Changing an antibody Fv against a dihydroneopterin aldolase/epimerase domain

The target is a dihydroneopterin aldolase/epimerase domain-containing protein from the bacterial candidate phyla, and the sequence used may be just one domain of it. The Fv sits mainly on two helices, with further contacts to neighbouring strands and loops. All structures and binding outcomes here come from computational prediction, and none has been measured.

Target sequence: MLTISGIKLYTNIGISEEERKEKREIDADVSIDADNFVDLKEVYSLIKDTVEGSAYTLIEDVAKRLLSVLVDVYKPNTLTVKVRKPNPPIGGRVDYIECELVYRGDTKTPNL

Starting Fv: VH: DVQLQESGPGLVKPSQSLSLTCTVTGYSISSVYGLNWIRQFPGNKLEWMGYILLFGVIDYNPSLKSRISITRDTSKNQFFLQLNSVTTEDTATYYCAIVVKVLEYWGQGTLVTVSA VL: DIVLTQSPTIMSVSPGEKVTLTCSASSSISNALFYWYQQKPGSSPKVWIYSTSNLASGVPARFSGSGSGTSYSLTISSMEAEDAASYFCLQSSSSSRTFGGGTKLELK

Predicted complex (target, then binder):
Amino acid sequence: MLTISGIKLYTNIGISEEERKEKREIDADVSIDADNFVDLKEVYSLIKDTVEGSAYTLIEDVAKRLLSVLVDVYKPNTLTVKVRKPNPPIGGRVDYIECELVYRGDTKTPNL
Amino acid sequence: DVQLQESGPGLVKPSQSLSLTCTVTGYSISSVYGLNWIRQFPGNKLEWMGYILLFGVIDYNPSLKSRISITRDTSKNQFFLQLNSVTTEDTATYYCAIVVKVLEYWGQGTLVTVSA
Amino acid sequence: DIVLTQSPTIMSVSPGEKVTLTCSASSSISNALFYWYQQKPGSSPKVWIYSTSNLASGVPARFSGSGSGTSYSLTISSMEAEDAASYFCLQSSSSSRTFGGGTKLELK
């Protein structure tokens, strides 16, 4: 199990088009368990390219895209993606909102 | 035993749309890492056209983005290619392929000729 | 877009000889994102080597893959008749995939 925590990402995200005009900081954690060697620098670069190469409405959309790309590339046994948006506009005092997605590989499918 | 079969018209006229179906047996397409369309031109050059990933994430080859659409129907275990405004340069063998962990399964290919 | 260049277009090799096929990239590629495909006439392409150096199921041990950055190679330690085929490199990015032009490997 390899985890990269507190990844700082800058992307165009928000419900309205005006929120999406400027890049905003979001945070991510990625935990990957794969049979093959996983190079940390390469994983980090792919995470940044994946997230910062698009615009999003919701943090769930960021998490779905990131998980889908990482599963396709690394074909992991398990993958956890957490994405956080700080200072959410929800009318209360919270540090962030978070979306967590978990992928588990099909253990009944033959693995090479 | 996983099998893929491309189907659709083998002859399309210029300016019309090319539509192909990939039928998958032996594995649920809702569980694959990727659903892909690839074509091979006369002269053997291969071109990746686009995919649908887990959670329905879609990307297309930038050279095709204005005229391509890839969709799926998980209830029929099929996925589809539509290429609009074809020219004779779109004549190729079209393959569908799925990625299941480290394995890739390809169809046998179907030749589509674009000719007046 | 990343361009993959394979040269030569055709290579003729005697049985038992060592074969090295090369693929050059216009910009750096992660090893996890680099693949080789084999295609025989009348058949669809097959993944032959994934993530630069991992042999796909059923690929003979005489094959190996190596490389990093912009330079990648597929090696056959001793050419066999069944190795005659076309070989394509592929890179995968976060949003696209690109094939090289291919090298046709022929038995001399």
């Amino acid at each position: 199990m390899l985890t990269i925590s507190g990844i700082k990402l800058y992307t165009n995200i928000g419900i309205s088009e005006e929120e999406r005009k400027e890049k905003r900081e979001i945070d991510a954690d990625v935990s990957i368990d794969a049979d093959n060697f996983v190079d940390l620098k390469e994983v980090y670069s792919l995470i940044k390219d994946t997230v910062e190469g698009s615009a999003y409405t919701l943090i769930e959309d960021v998490a779905k895209r990131l998980l889908s790309v990482l599963v396709d590339v690394y074909k992991p046994n398990t993958l956890t993606v957490k994405v956080r948006k700080p200072n959410p506009p929800i009318g209360g005092r919270v540090d962030y909102i978070e979306c967590e997605l978990v992928y588990r590989g099909d253990t009944k499918t033959p693995n090479l | 035993d996983v099998q893929l079969q491309e189907s659709g018209p083998g002859l399309v006229k210029p300016s019309q749309s090319l539509s192909l179906t990939c039928t998958v047996t032996g594995y649920s397409i809702s569980s694959v890492y990727g659903l892909n369309w690839i074509r091979q031109f006369p002269g053997n050059k291969l071109e990746w056209m686009g995919y649908i990933l887990l959670f329905g994430v879609i990307d297309y080859n930038p050279s095709l983005k204005s005229r391509i659409s890839i969709t799926r129907d998980t209830s029929k275990n099929q996925f589809f290619l539509q290429l609009n405004s074809v020219t004779t340069e779109d004549t190729a063998t079209y393959y569908c392929a799925i990625v299941v962990k480290v394995l890739e399964y390809w169809g046998q290919g179907t030749l589509v000729t674009v000719s007046a | 877009d990343i361009v993959l260049t394979q040269s030569p277009t055709i290579m003729s090799v005697s049985p038992g000889e060592k074969v090295t096929l090369t693929c050059s990239a216009s910009s750096s590629i992660s090893n996890a994102l680099f693949y080789w495909y084999q295609q025989k006439p009348g058949s669809s392409p097959k993944v032959w080597i994934y993530s630069t150096s991992n042999l796909a199921s059923g690929v003979p041990a005489r094959f190996s893959g190596s490389g990093s950055g912009t330079s990648y190679s597929l090696t056959i330690s001793s050419m066999e008749a069944e190795d005659a085929a076309s070989y394509f490199c592929l890179q995968s990015s976060s949003s696209s995939r690109t094939f090289g032009g291919g090298t046709k490997l022929e038995l001399k």

Numbering runs sequentially along each chain, without an antibody scheme. Binder residues carry VH or VL, and unlabelled residues belong to the target.

In the starting model, CDR-H2 lies along the helix containing K64 to D72, with CDR-H1 beside it near V71 and Y103. CDR-L1 reaches E42 on the other helix. VH D59 forms a salt bridge with R65, and VL R97 forms one with D72.

1. The first variant combines VH G34→S in CDR-H1 with VL N31→R in CDR-L1. The glycine has no steady target contact, while the asparagine makes a backbone hydrogen bond to E42. The result is a predicted gain, and both changes enter the current lead. VH S34 now hydrogen-bonds to D72, whereas VL R31 only grazes E42, and VH L54 loses touch with V71. A small hydroxyl partnering a carboxylate is the more visible explanation, although the two changes are not tested apart.

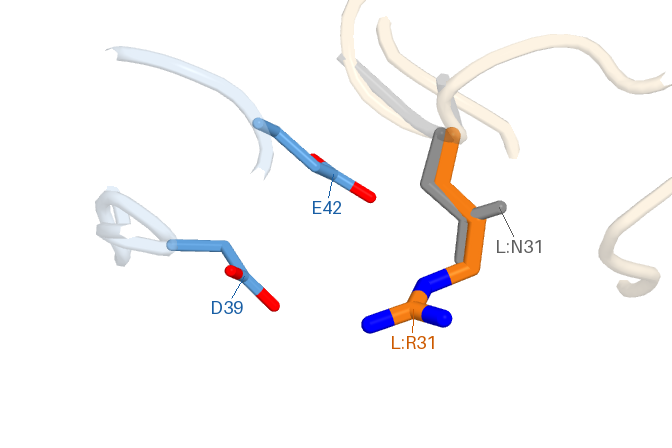
VL N31→R near target D39 and E42, with the old side chain in gray, the new one in orange and target residues in blue. Throughout, dashed lines are the polar contacts of just the one model drawn; some don't hold up in repeat predictions, and the text doesn't count them.

2. VH F55→S changes a CDR-H2 residue that rests against K64 and L67 and makes a backbone hydrogen bond to S68. A large predicted loss follows, so the phenylalanine stays. The complex can no longer be modelled with confidence. Since this is a single change, it points directly at the ring, which probably anchors the loop by covering L67 and the aliphatic stretch of K64. Serine is too short and polar to do that.

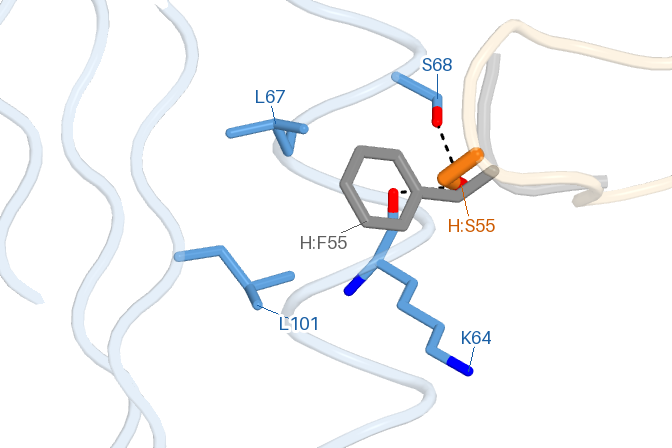
VH F55→S with target K64, L67, S68 and L101.

3. Next door, VH G56→D replaces a glycine that makes no steady contact with the target. This gives a predicted gain and is carried forward. The aspartate makes no steady contact either, but its neighbours do more: VH L54 settles against S68 and V71, and VH F55 reaches L101. The effect looks indirect, perhaps because replacing a flexible glycine favors a loop shape that presents those two hydrophobic side chains better.

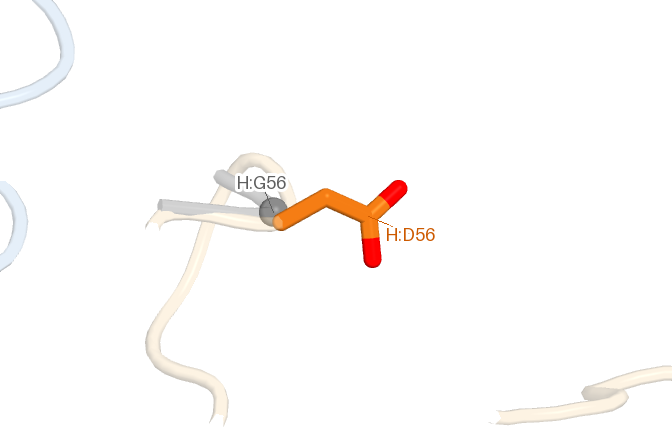
VH G56→D, with no target residue close enough to be drawn.

4. VH Y33→H alters a CDR-H1 tyrosine that touches V71, D72, K75 and Y103 and hydrogen-bonds to the last of these. Predicted binding is essentially unchanged, and the current lead keeps its tyrosine. Histidine preserves the hydrogen bond and all the packing except that with D72, while VH K101 picks up a hydrogen bond to N77. The full tyrosine side chain appears dispensable here.

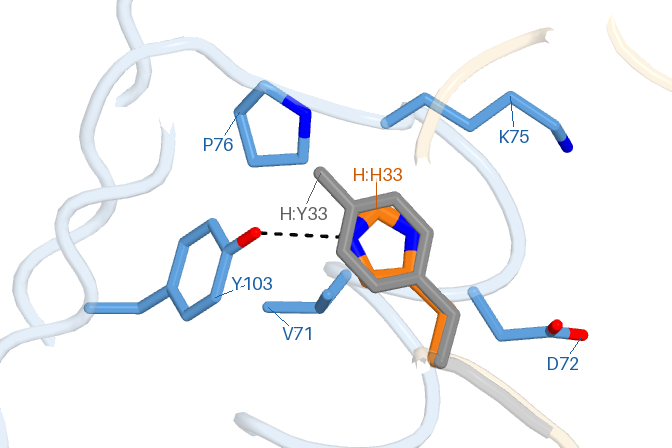
VH Y33→H among target V71, D72, K75, P76 and Y103.

5. This variant brings together VH L54→Y and two CDR-L2 changes, VL S51→N and VL A56→I. The leucine contacts S68, V71 and Y103, and neither VL residue has a steady partner. The combination produces a large predicted loss and is dropped. The new tyrosine meets L67, S68 and Y103, with a backbone hydrogen bond to S68, but misses V71. VL N51 brushes N36, VL I56 stays clear of the target, and VH V100 gains contact with P110. A poor fit of the bulky ring is plausible, though the VL changes could contribute.

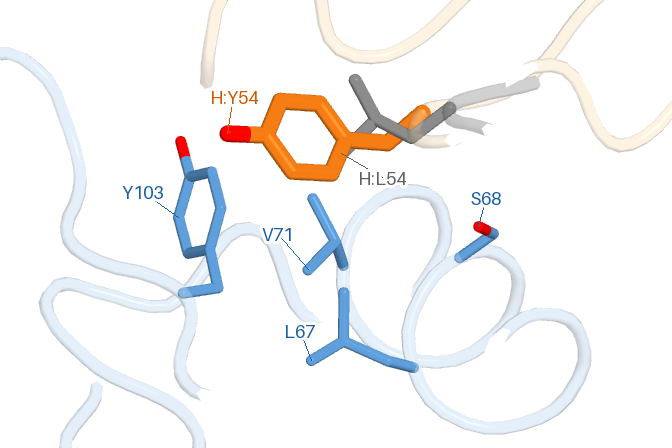
VH L54→Y beside target L67, S68, V71 and Y103.

6. VH L103→Y in CDR-H3 is paired with VL S51→T, and neither original residue contacts the target steadily. The prediction stays about level, leaving the current lead as it is. The replacements also find no steady partner, and VL Y35 loses a hydrogen bond to K75. Both positions seem peripheral enough to tolerate these side chains.

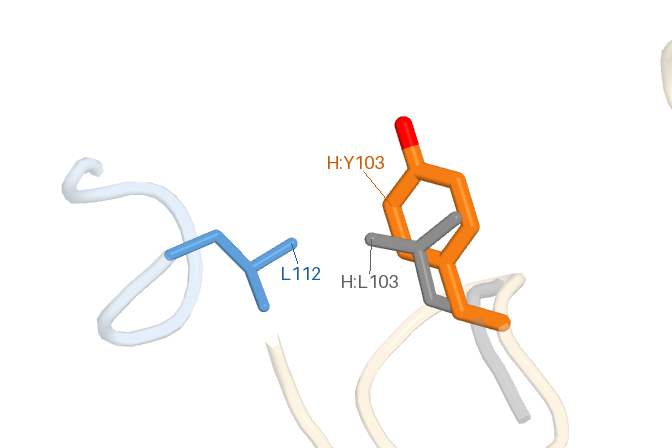
VH L103→Y near target L112.

7. Here VH L54→F comes with VL S95→G in CDR-L3. The leucine lies against S68, V71 and Y103, and the serine only skims R65. The predicted loss is large, and neither change is kept. Phenylalanine retains all of the leucine's partners and adds L67, yet the VL side loosens. VL G95 has no steady contact, VL S94 loses T50 and its backbone hydrogen bond to R65, and VL A32 leaves Y74. The glycine may make CDR-L3 too mobile, or the ring may shift how the whole Fv sits.

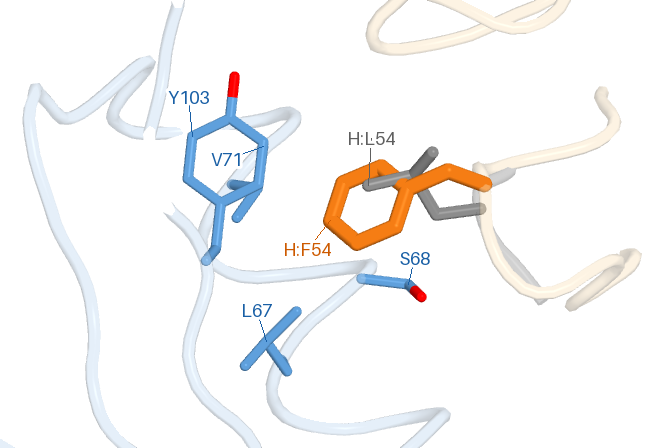
VH L54→F with target L67, S68, V71 and Y103.

8. VH V57→N is combined with VL S30→K and VL A32→M. The valine contacts R65 and S68, the serine touches and hydrogen-bonds to E42, and the alanine sits against Y74. Together they give a predicted loss, so the current lead stands. VH N57 keeps the valine's partners. VL K30 stretches along E42, S45 and L46, hydrogen-bonding to S45 and forming a salt bridge with D49. VL M32 adds D39 and E42, including a backbone hydrogen bond to the latter, while VL Y35 loses its bond to K75. These mostly richer contacts do not explain the result. Burying a polar asparagine or crowding in a methionine might carry a cost.

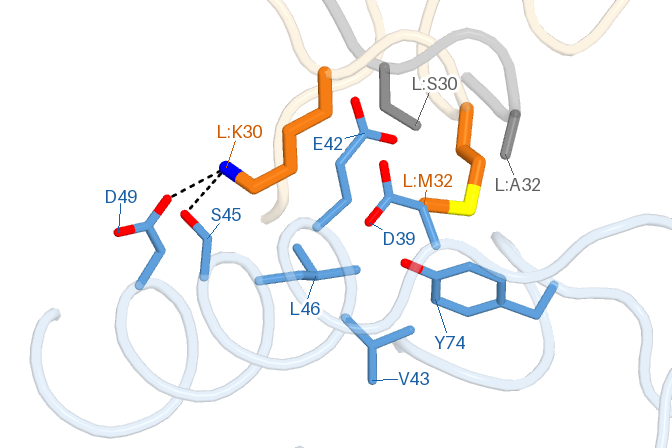
VL A32→M and VL S30→K beside target D39, E42, S45, L46, D49 and Y74.

9. The changes are VH V57→Q, VH V99→K in CDR-H3, and VL R31→Y. VH V57 rests on R65 and S68, VH V99 lightly touches D72 and K75, and VL R31 is at the edge of E42. This set is discarded after a large predicted loss. No reliable docking emerges, so there are no new contacts to read. Both valines give way to longer polar side chains, and the lysine could land uncomfortably near K75, but the cause cannot be assigned.

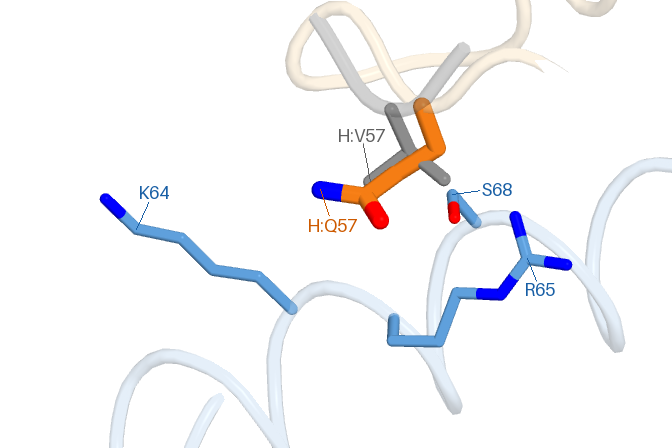
VH V57→Q near target K64, R65 and S68.

10. VH Y27→F in CDR-H1 accompanies VH L54→Q. The tyrosine has only marginal contact with D106 and T109, while the leucine covers S68, V71 and Y103. The outcome is a large predicted loss, and both original residues remain. VH F27 lies against T109 and P110, but VH Q54 offers just a backbone hydrogen bond to S68, and VH F55 loses L101. The likeliest reading is that a polar amide cannot replace leucine on this hydrophobic patch, with the missing tyrosine hydroxyl a possible second factor.

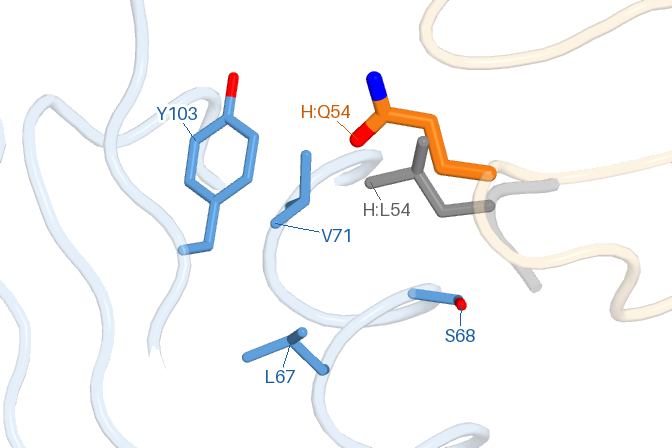
VH L54→Q facing target L67, S68, V71 and Y103.

11. This variant carries VH Y33→F, VH S34→L and VL R31→Q. The tyrosine contacts V71, D72 and K75 and hydrogen-bonds to Y103, the serine hydrogen-bonds to D72, and the arginine just reaches E42. It suffers a large predicted loss and goes no further. The model cannot place the Fv with confidence. I suspect VH L34 most, since it puts hydrophobic bulk beside a carboxylate where a hydroxyl had been, although the other two changes are not cleared.

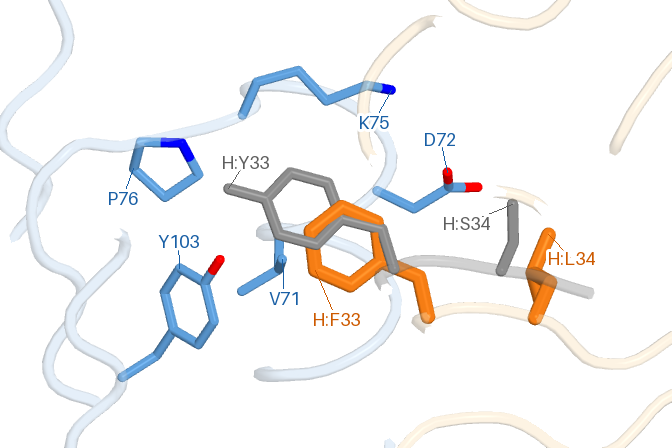
VH Y33→F and VH S34→L with target V71, D72, K75, P76 and Y103.

12. VH L54→I is tried with VH L103→V and, in CDR-L2, VL S57→Y. Only VH L54 has steady contacts beforehand, with S68, V71 and Y103. A predicted loss leaves the current lead in place. Isoleucine touches L67, S68 and V71 and makes a backbone hydrogen bond to S68, but it does not reach Y103. VH V103 and VL Y57 both meet L112 at the end of the target chain. Side-chain shape may matter at VH 54 as well as hydrophobicity, since isoleucine branches closer to the backbone than leucine does.

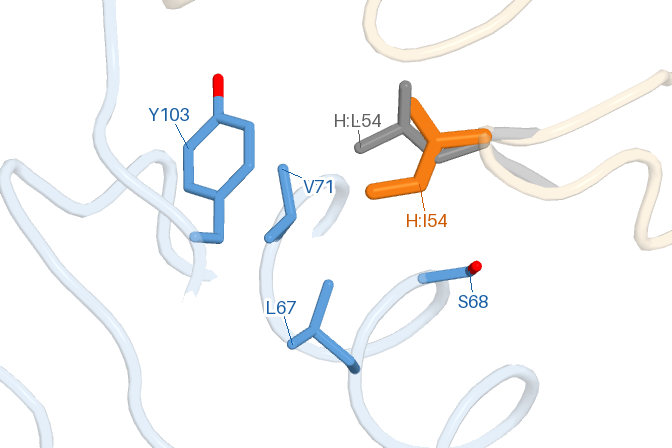
VH L54→I alongside target L67, S68, V71 and Y103.

13. VL S30→L, on its own, replaces the serine that touches and hydrogen-bonds to E42. It yields a predicted gain and joins the current lead. Leucine gives up that hydrogen bond but spreads across E42, S45 and L46. VL A32 gains a backbone hydrogen bond to E42, while VL Y35 loses its bond to K75. Covering more of this helix apparently outweighs the serine's polar contact. Lysine reached the same residues in variant 8, where the accompanying changes may have masked any benefit.

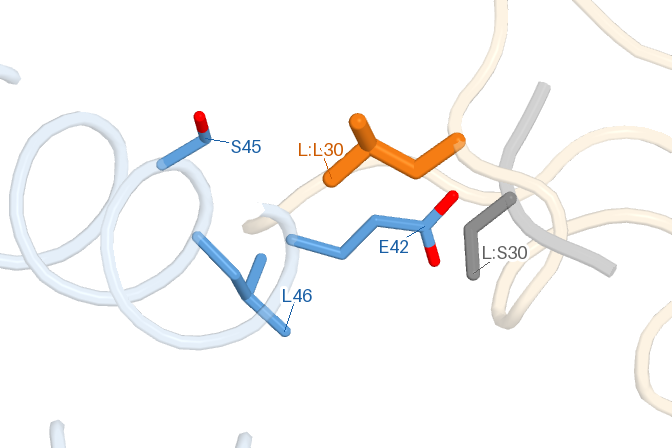
VL S30→L against target E42, S45 and L46.

14. VH Y33→W is paired with VL Y35→N in CDR-L1. The VH tyrosine contacts V71, D72, K75 and Y103, hydrogen-bonding to Y103, and the VL tyrosine now only brushes K75. The pair brings a predicted loss and is set aside. Tryptophan keeps the hydrogen bond and all the partners but D72. VL N35 has no steady target contact, and VL Y50 comes against K75. Histidine had the same contacts at VH 33 without a penalty, so tryptophan's bulk or removal of the VL ring may be responsible.

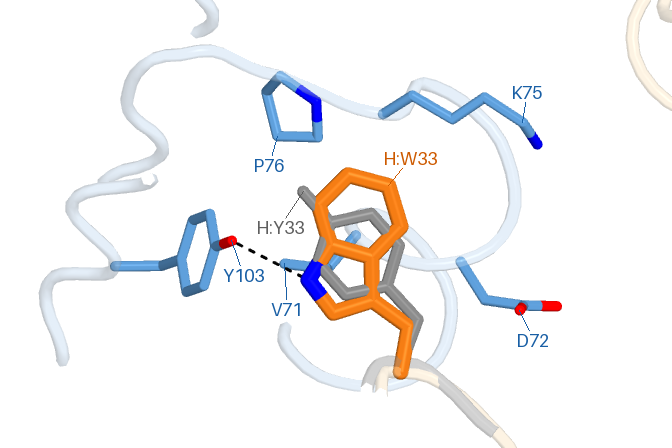
VH Y33→W among target V71, D72, K75, P76 and Y103.

15. VH Y33→Q comes with VL L30→R and VL L33→M. The tyrosine contacts V71, D72, K75 and Y103, with its hydrogen bond to Y103. VL L30 covers E42, S45 and L46, and VL L33 touches L46 and V73. The outcome is a predicted gain, and all three changes are adopted. VH Q33 retains only V71, and VL M33 keeps the leucine's partners. VL R30 preserves its predecessor's packing, adds hydrogen bonds to the side chain and backbone of S45, and forms a salt bridge with D49. Elsewhere, hydrogen bonds appear from VH Y27 to D106, VH K101 to N77 and VL Y35 to K75. Arginine's long stem and charged tip look well suited to this helix, but no variant isolates its contribution.

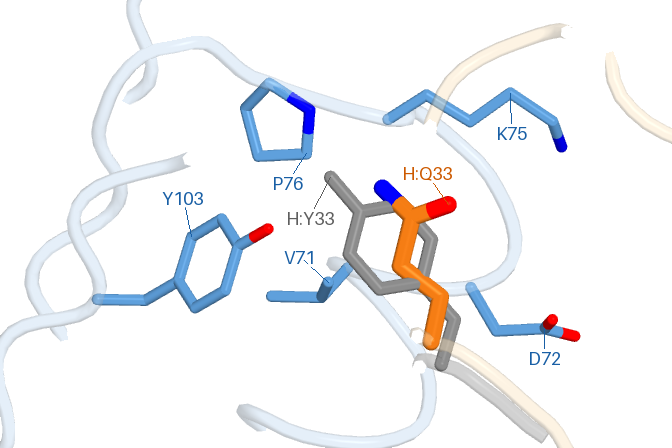
VH Y33→Q with target V71, D72, K75, P76 and Y103.

Variant 15 is the best design overall, with a large predicted gain over the start and a confidently modelled interface. Relative to the start, it carries VH Y33→Q, G34→S and G56→D, together with VL S30→R, N31→R and L33→M.

Final Fv: VH: DVQLQESGPGLVKPSQSLSLTCTVTGYSISSVQSLNWIRQFPGNKLEWMGYILLFDVIDYNPSLKSRISITRDTSKNQFFLQLNSVTTEDTATYYCAIVVKVLEYWGQGTLVTVSA VL: DIVLTQSPTIMSVSPGEKVTLTCSASSSIRRAMFYWYQQKPGSSPKVWIYSTSNLASGVPARFSGSGSGTSYSLTISSMEAEDAASYFCLQSSSSSRTFGGGTKLELK

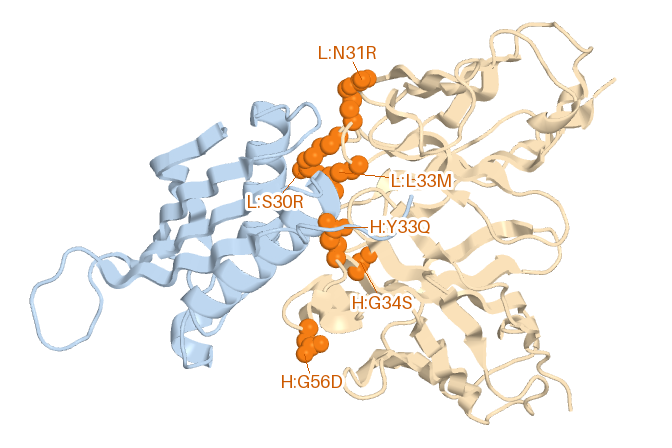
The whole final complex, with the target in pale blue, the binder in pale orange and side chains that differ from the start as orange spheres.

The predictions favor a hydrophobic CDR-H2 against the patch formed by L67, V71, L101 and Y103. Phenylalanine at VH 55 has the most direct support. Leucine is the preferred residue at VH 54, since every variant replacing it lost ground, though always alongside other changes. Aspartate at VH 56 seems to help indirectly, and valine is the safer choice at VH 57.

Around that patch, the models favor polar partners: a small hydroxyl at VH 34 and arginine at VL 97 for D72, and aspartate at VH 59 for R65. The salt bridges from those last two are present at the start and the end but were never varied. On the other helix, VL 30 does better with a side chain long enough to cover E42, S45 and L46, and a positive tip can also reach D49. VH 33 need not be aromatic.

The predictions argue against small or polar replacements at VH 54 and 55 and, less certainly, against rings at VH 54 or bulk at VH 34. They also warn against trusting added contacts alone, as several variants that gained new partners still showed a predicted loss.